Mutating a nanobody against a Rhodanobacter amidohydrolase

The target was an amidohydrolase from an unclassified Rhodanobacter, possibly a single domain of it: MFATREELQRRLIKLEANMPWLVKEYPDKAHFYPEFSSYADEITGKASPEDVEWATSELSRILIKFGVVDDFAP

The starting nanobody, numbered sequentially like the target: QVQLVESGGGLVQAGGSLRLSCAASGATVSDYVWTWFRQAPGKEREFVAAVISKLGFTTYLPSVKGRFTISRDNAKNTVYLQMSSLKPEDTAVYYCGGAERSSYPGRNRKIYWGQGTQVTVSS

Modelled complex:
Amino acid sequence: MFATREELQRRLIKLEANMPWLVKEYPDKAHFYPEFSSYADEITGKASPEDVEWATSELSRILIKFGVVDDFAP
Amino acid sequence: QVQLVESGGGLVQAGGSLRLSCAASGATVSDYVWTWFRQAPGKEREFVAAVISKLGFTTYLPSVKGRFTISRDNAKNTVYLQMSSLKPEDTAVYYCGGAERSSYPGRNRKIYWGQGTQVTVSS
Repeated sequence: MFATREELQRRLIKLEANMPWLVKEYPDKAHFYPEFSSYADEITGKASPEDVEWATSELSRILIKFGVVDDFAP
Repeated sequence: QVQLVESGGGLVQAGGSLRLSCAASGATVSDYVWTWFRQAPGKEREFVAAVISKLGFTTYLPSVKGRFTISRDNAKNTVYLQMSSLKPEDTAVYYCGGAERSSYPGRNRKIYWGQGTQVTVSS
């Protein structure tokens, strides 16, 4: 059963709010990504086929915002 | 017991391509978060790519994005790193890493590492 886009958006907002703690707690990416994946699975794993691309784009945006991935170099 | 074995490294000219493999045993690929790291002599280990969700969400070091692709084959229990447009600065030992995903964070989450495979890119 797929979550609605509104539910996925709420989960993304919660993840984004928790990112400062996650980044501080797990500065090594080998430890960070397994912890992040718990949140990501509850988002992309519940997304409909129509929402998966948007949800993964949002996860990427969050990682870039908090400096985990520098996808937008100057 | 989880064991990871990398292969596919070698010497290649700049602009060339290589495909690294990480064969896993004792682990179900979809239950693990898979990463590739690299380490050049005298430098710290550097994150390269990860597959971080059950549906295959991937993320990359910016300098390799568009050139490298991480993927997995659940049937072969293998994770790949396809590298193209290789540059001398990509020269390093490449390590695959795996961590079991969990519903709850744990202080003692075990990270499994392979022994590494050398990639050398000549100018």

All structures and effects on binding here came from calculation, not experiment.

The first candidate combined I52L in CDR2 with R101Y and S102K in CDR3. On the target, Ile52 had touched Tyr33 and Phe36, Arg101 had bonded to Ser37 and Asp41, and Ser102's backbone had hydrogen-bonded to Ser38. Predicted affinity rose, making this the baseline. Leu52 kept only Tyr33, while Tyr101 lay against Pro34, Ser37 and Asp41, and Lys102 took over the Asp41 salt bridge. Adding a ring while preserving the charge pair may have helped.

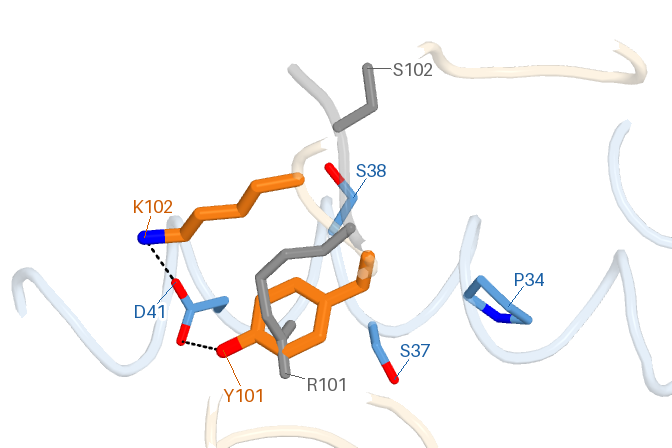
R101Y and S102K near Pro34, Ser37, Ser38 and Asp41, with old side chains gray, new ones orange and target residues blue. Here and below, any dashes link polar atoms that lie close in one sampled model; the text follows the consensus of the predictions, so the two can differ.

L52Y and L55F enlarged CDR2 leucines that touched the target's Tyr33 and Thr44, respectively. The calculation disfavored the pair. The rings reached additional target residues, but the binder's Phe57 lost the target's Ser60 and Leu63, suggesting crowding within the loop.

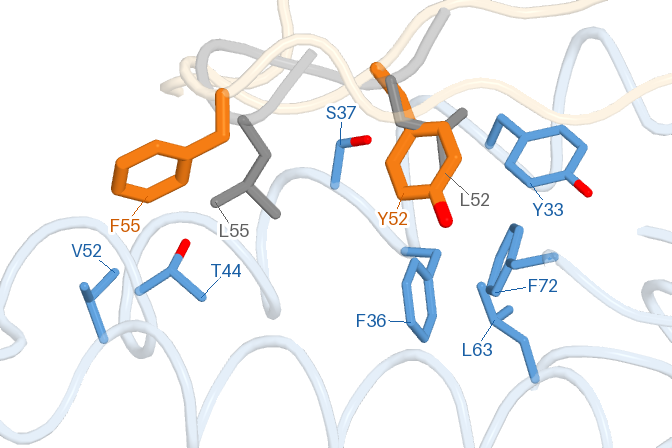
L52Y and L55F among the target's Tyr33, Phe36, Thr44, Val52 and Leu63.

Next came F57L, K102S and I111V. On the target, Phe57 had rested against Thr56, Ser60 and Leu63, Lys102 had paired with Asp41, and Ile111 had covered Ala30 and His31. Predicted binding was reduced, so the baseline stood. Val111 kept those neighbors, but Leu57 only grazed the surface, and Ser102 traded the salt bridge for a backbone bond to Ser38. Either loss could have contributed.

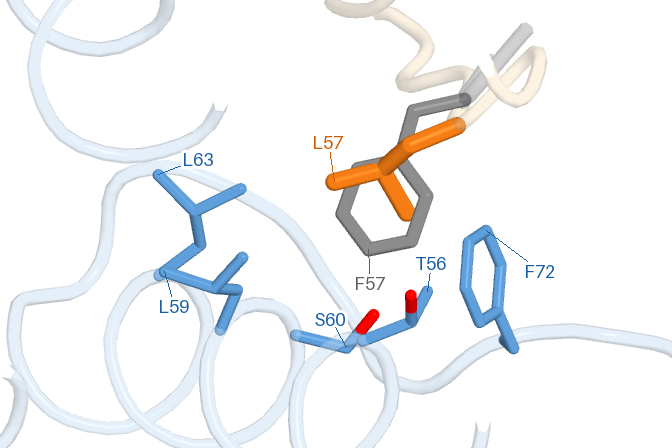
F57L beside the target's Thr56, Leu59, Ser60 and Leu63.

Y101R and R107G replaced the tyrosine lying on the target's Pro34, Ser37 and Asp41 and an arginine paired with its Glu25. Predicted binding was essentially unchanged, and neither mutation was kept. Gly107 had no lasting contact, while Arg101 formed a salt bridge with Asp41 that perhaps offset the losses.

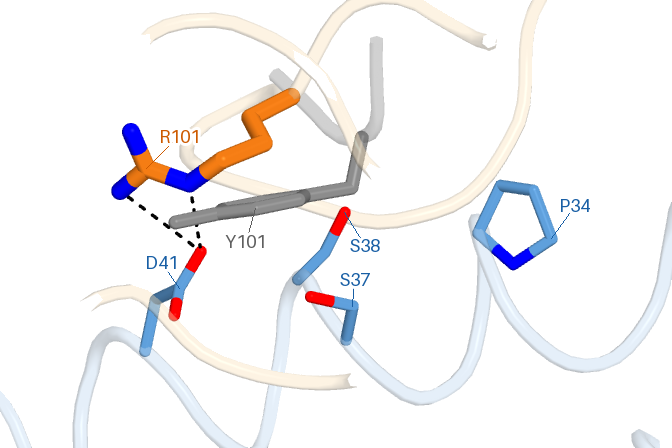
Y101R near the target's Pro34, Ser37, Ser38 and Asp41.

K54S shortened a CDR2 lysine that only brushed the target's Asp41. The modelled interaction got stronger, and the mutation joined the baseline. Ser54 settled against Asp41, and the binder's Tyr101 gained a backbone hydrogen bond to the target's Ser38. A compact residue probably fitted better than a long, flexible one with no salt bridge to make.

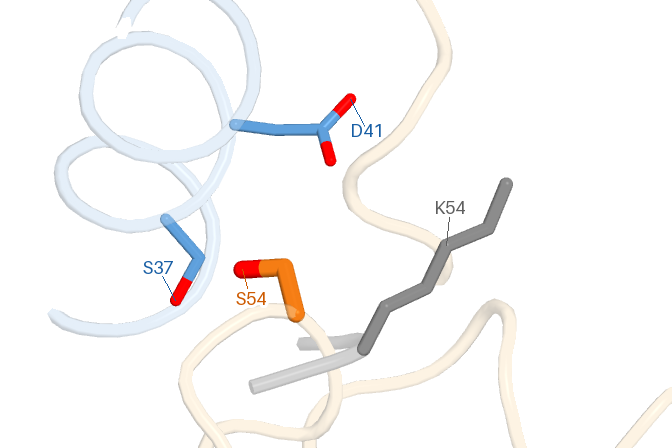
K54S beside the target's Ser37 and Asp41.

The next candidate carried L55K and A99V. Leu55 now sat against the target's Phe36, Ala40 and Leu59, and Ala99 against its Pro34. This design was predicted to bind worse and was dropped. Val99 kept Pro34, but Lys55 moved to Thr44 and Gly45, and the nanobody changed position. A charged side chain likely suited the leucine's hydrophobic patch poorly.

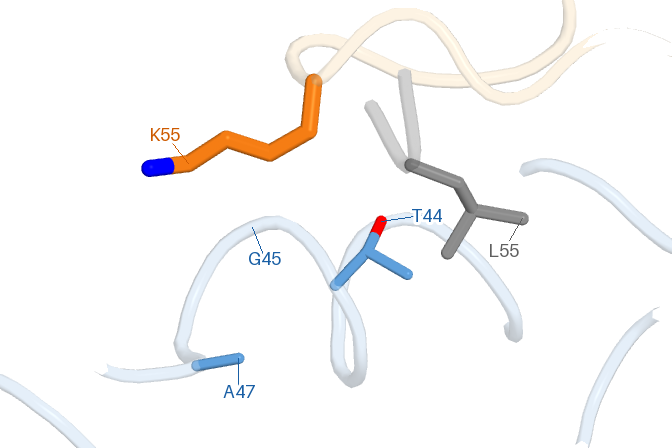
L55K near the target's Thr44, Gly45 and Ala47, with the old binder superimposed on the new pose.

L52I and Y101R restored two starting residues, replacing a leucine on the target's Tyr33 and a tyrosine on its Ser37 and Asp41. Predicted affinity fell, leaving the baseline in place. Ile52 gained contacts and Arg101 paired with Asp41, but the backbone bond to Ser38 disappeared, as did the contact between the binder's Ser54 and Asp41. Since Y101R had earlier appeared in a neutral pair, the cost may have depended on its neighbors.

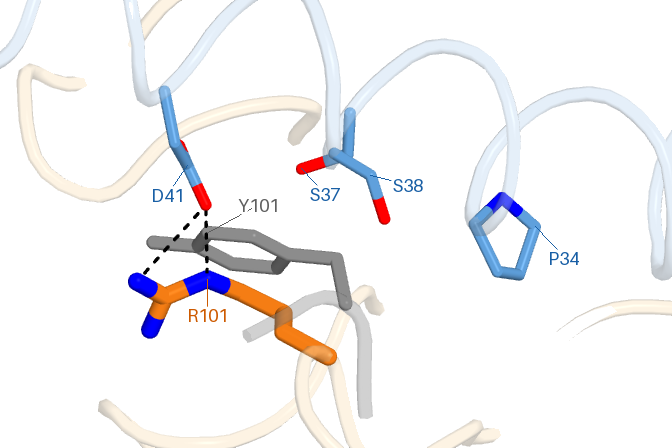
Y101R with the target's Pro34, Ser37, Ser38 and Asp41.

E100N neutralized a CDR3 glutamate that hardly reached the target's Pro34. The calculation favored it, and it was carried forward. Asn100 made no consistent contact, so the contacts offered no explanation, though shedding a negative charge near an acidic surface may have helped.

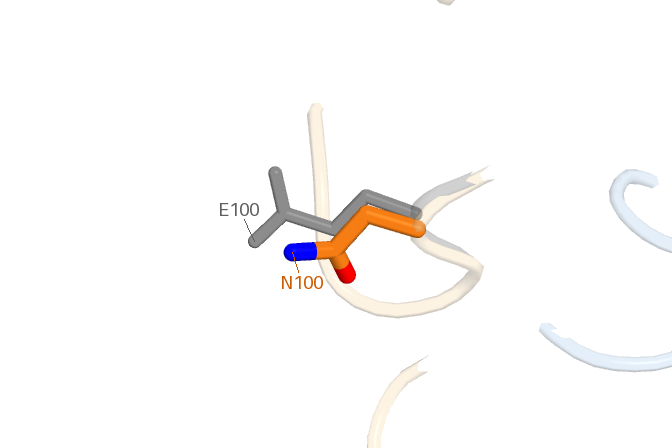
E100N, with no target residue close enough to show.

S54V and I111V altered the serine against the target's Asp41 and the isoleucine over its Ala30 and His31. Predicted binding improved, and both entered the baseline. Val111 held the same neighbors, while Val54 spread across Ser37, Ala40 and Asp41, and the binder's Lys102 regained its salt bridge to Asp41. Valine's branched shape plausibly fitted this stretch of helix, although it was never tested alone.

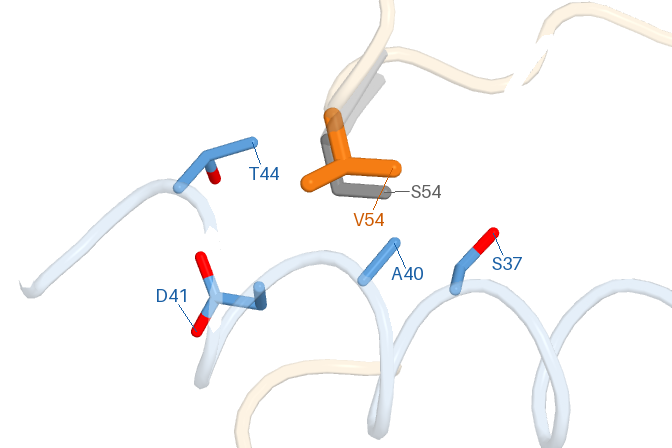
S54V against the target's Ser37, Ala40, Asp41 and Thr44.

F57L was then paired with Y101F. Phe57 by now touched the target's Ser60 and Val69, and Tyr101 lay on its Ser37 and Asp41, with a backbone bond to Ser38. The pair was predicted to bind better and became the baseline. All those contacts survived, and the binder's Lys65 came against the target's Asp70. The reason for the gain was unclear, but neither the ring at 57 nor the hydroxyl at 101 seemed necessary here.

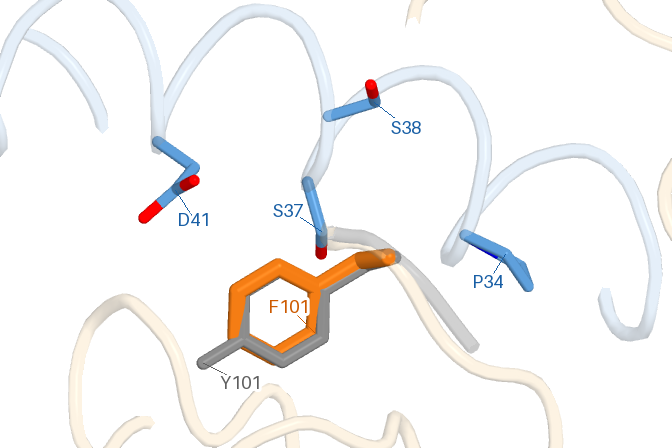
Y101F beside the target's Pro34, Ser37, Ser38 and Asp41.

F101L removed the ring resting on the target's Ser37 and Asp41. Predicted affinity fell sharply, so phenylalanine stayed. Leu101 touched Pro34 and Ser37 but lost Asp41 and the backbone bond to Ser38, while the binder's Val54 lost Ser37 and Ala40. Leucine apparently lacked the reach or shape to support this cluster.

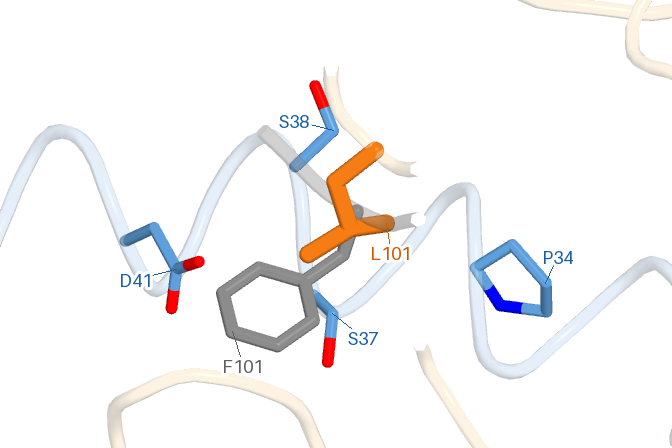
F101L near the target's Pro34, Ser37, Ser38 and Asp41.

P105F replaced a CDR3 proline nestled against the target's Ser38 and Tyr39. The calculation strongly disfavored it. Phe105 kept both neighbors and added Glu35, but the nanobody moved, and its Ser103 and Gly106 lost backbone bonds to the target's Ser38 and Glu35. Proline's rigidity had probably held the loop in shape for those bonds.

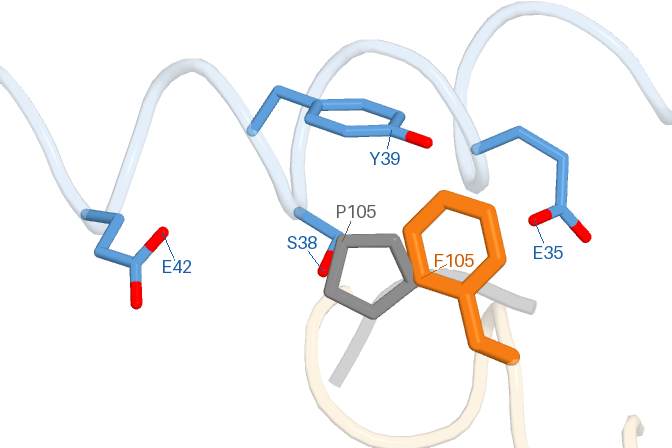
P105F among the target's Glu35, Ser38, Tyr39 and Glu42.

Another candidate combined F101A, P105K and V111L. On the target, Phe101 had covered Ser37 and Asp41, Pro105 had met Ser38 and Tyr39, and Val111 had touched Ala30 and His31. The modelled interaction got much weaker, and all were discarded. Leu111 kept its neighbors, but Ala101 no longer reached Asp41 and Lys105 only skimmed Glu35. The single mutations already tried at 101 and 105 made these the likely causes.

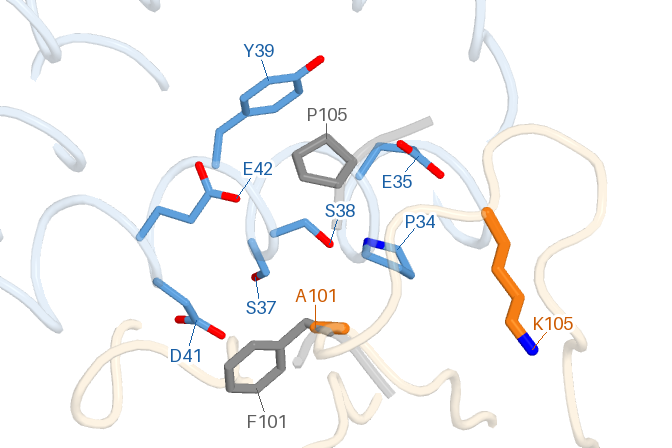
F101A and P105K near the target's Glu35, Ser37, Ser38, Tyr39 and Asp41.

G106F added a ring to a glycine whose backbone hydrogen-bonded to the target's Glu35. Predicted binding held about level, and the baseline was retained. Phe106 leaned on the target's Ser38, perhaps compensating for contacts lost by the binder's Ser103 and Pro105.

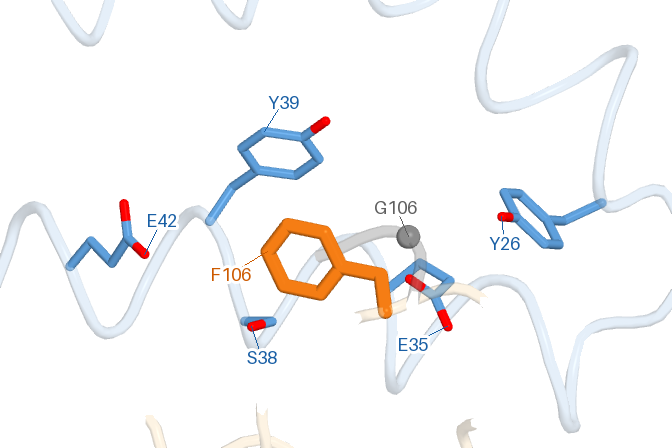
G106F near the target's Glu35, Ser38 and Tyr39.

V33S and P105L changed a CDR1 valine on the target's Tyr33 and Pro34, along with the proline on its Ser38 and Tyr39. This candidate was predicted to bind far worse and was set aside. Its placement was too uncertain to read contacts from, but it may have both lost hydrophobic contact and loosened CDR3.

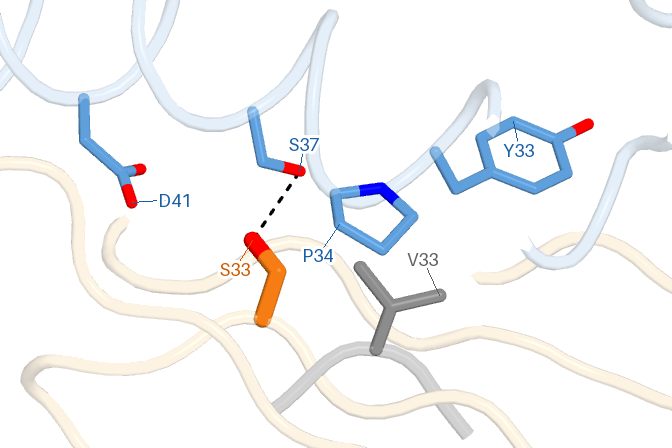
V33S beside the target's Tyr33, Pro34, Ser37 and Asp41.

L52P, L55G and P105S replaced a leucine on the target's Tyr33, another on its Thr56 and Leu59, and the same proline. Predicted binding was greatly reduced, and none was kept. Again, no reliable arrangement emerged. Changing backbone flexibility in both loops while stripping hydrophobic side chains could have been responsible.

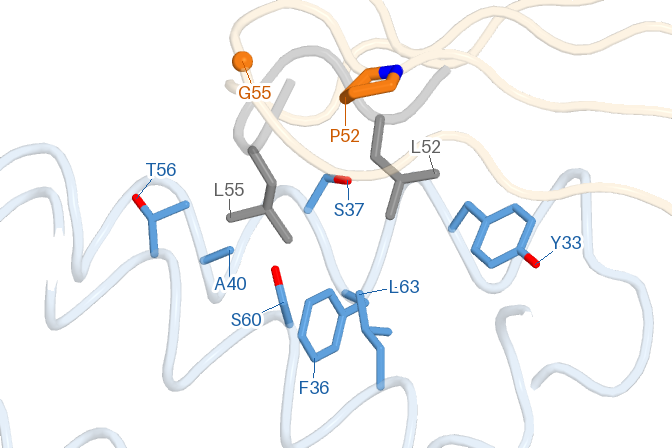
L55G and L52P, overlaid on the earlier design's pose, near the target's Tyr33, Phe36, Ala40 and Thr56.

R107D reversed the charge of a CDR3 residue now only glancing the target's Glu35. Predicted affinity hardly moved, so the baseline remained. Asp107 found no regular partner, consistent with a peripheral position.

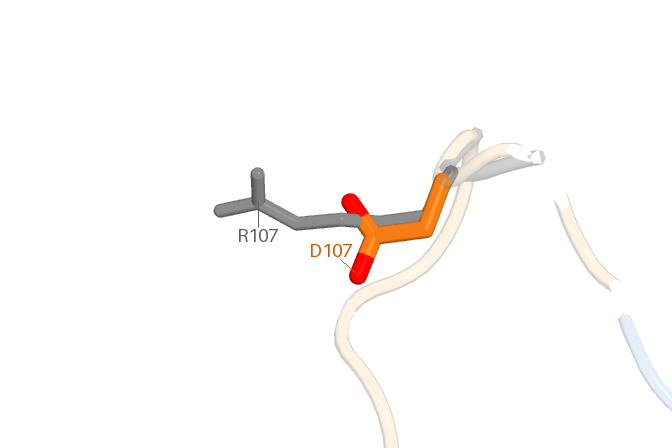
R107D, with no target residue near enough to draw.

The best design overall was the baseline set by F57L and Y101F. It carried I52L, K54V, F57L, E100N, R101F, S102K and I111V relative to the start and was predicted to bind far better, with a confidently modelled interface.

Its sequence: QVQLVESGGGLVQAGGSLRLSCAASGATVSDYVWTWFRQAPGKEREFVAAVLSVLGLTTYLPSVKGRFTISRDNAKNTVYLQMSSLKPEDTAVYYCGGANFKSYPGRNRKVYWGQGTQVTVSS

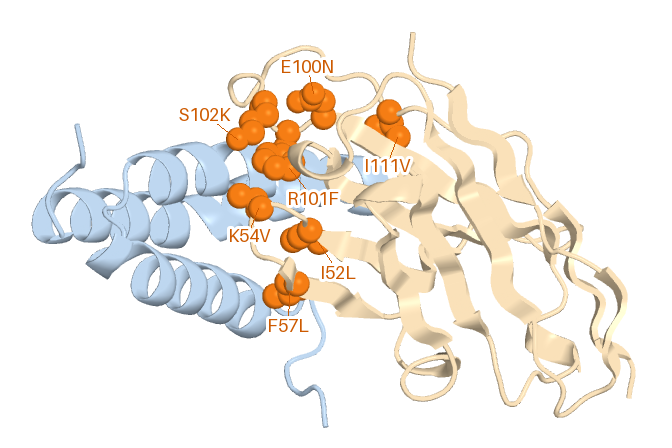
The final complex, with the target pale blue, the binder pale orange and side chains that differ from the start as orange spheres.

For this target, the predictions favored hydrophobic cover along its helices. The binder's Val33, Phe47, Ala50 and Leu52 surrounded the target's Tyr33, while the binder's Leu55 and Leu57 covered the target's Thr56, Leu59, Ser60 and Val69. Around the target's Ser37 and Asp41, the favored arrangement was a compact residue at binder position 54, an aromatic ring at 101 and lysine at 102. Proline at 105 appeared to support CDR3's backbone bonds. The binder's Arg45, Lys65 and Arg109 paired with the target's Asp28, Asp70 and Glu35, though these were never mutated.

The predictions argued against leucine at binder position 101, glutamate at 100 and any tested replacement of Pro105. Rings at 52 and 55, or lysine at 55, also looked unfavorable, but were tried only in combinations. Positions 106 and 107 tolerated change without a predicted gain.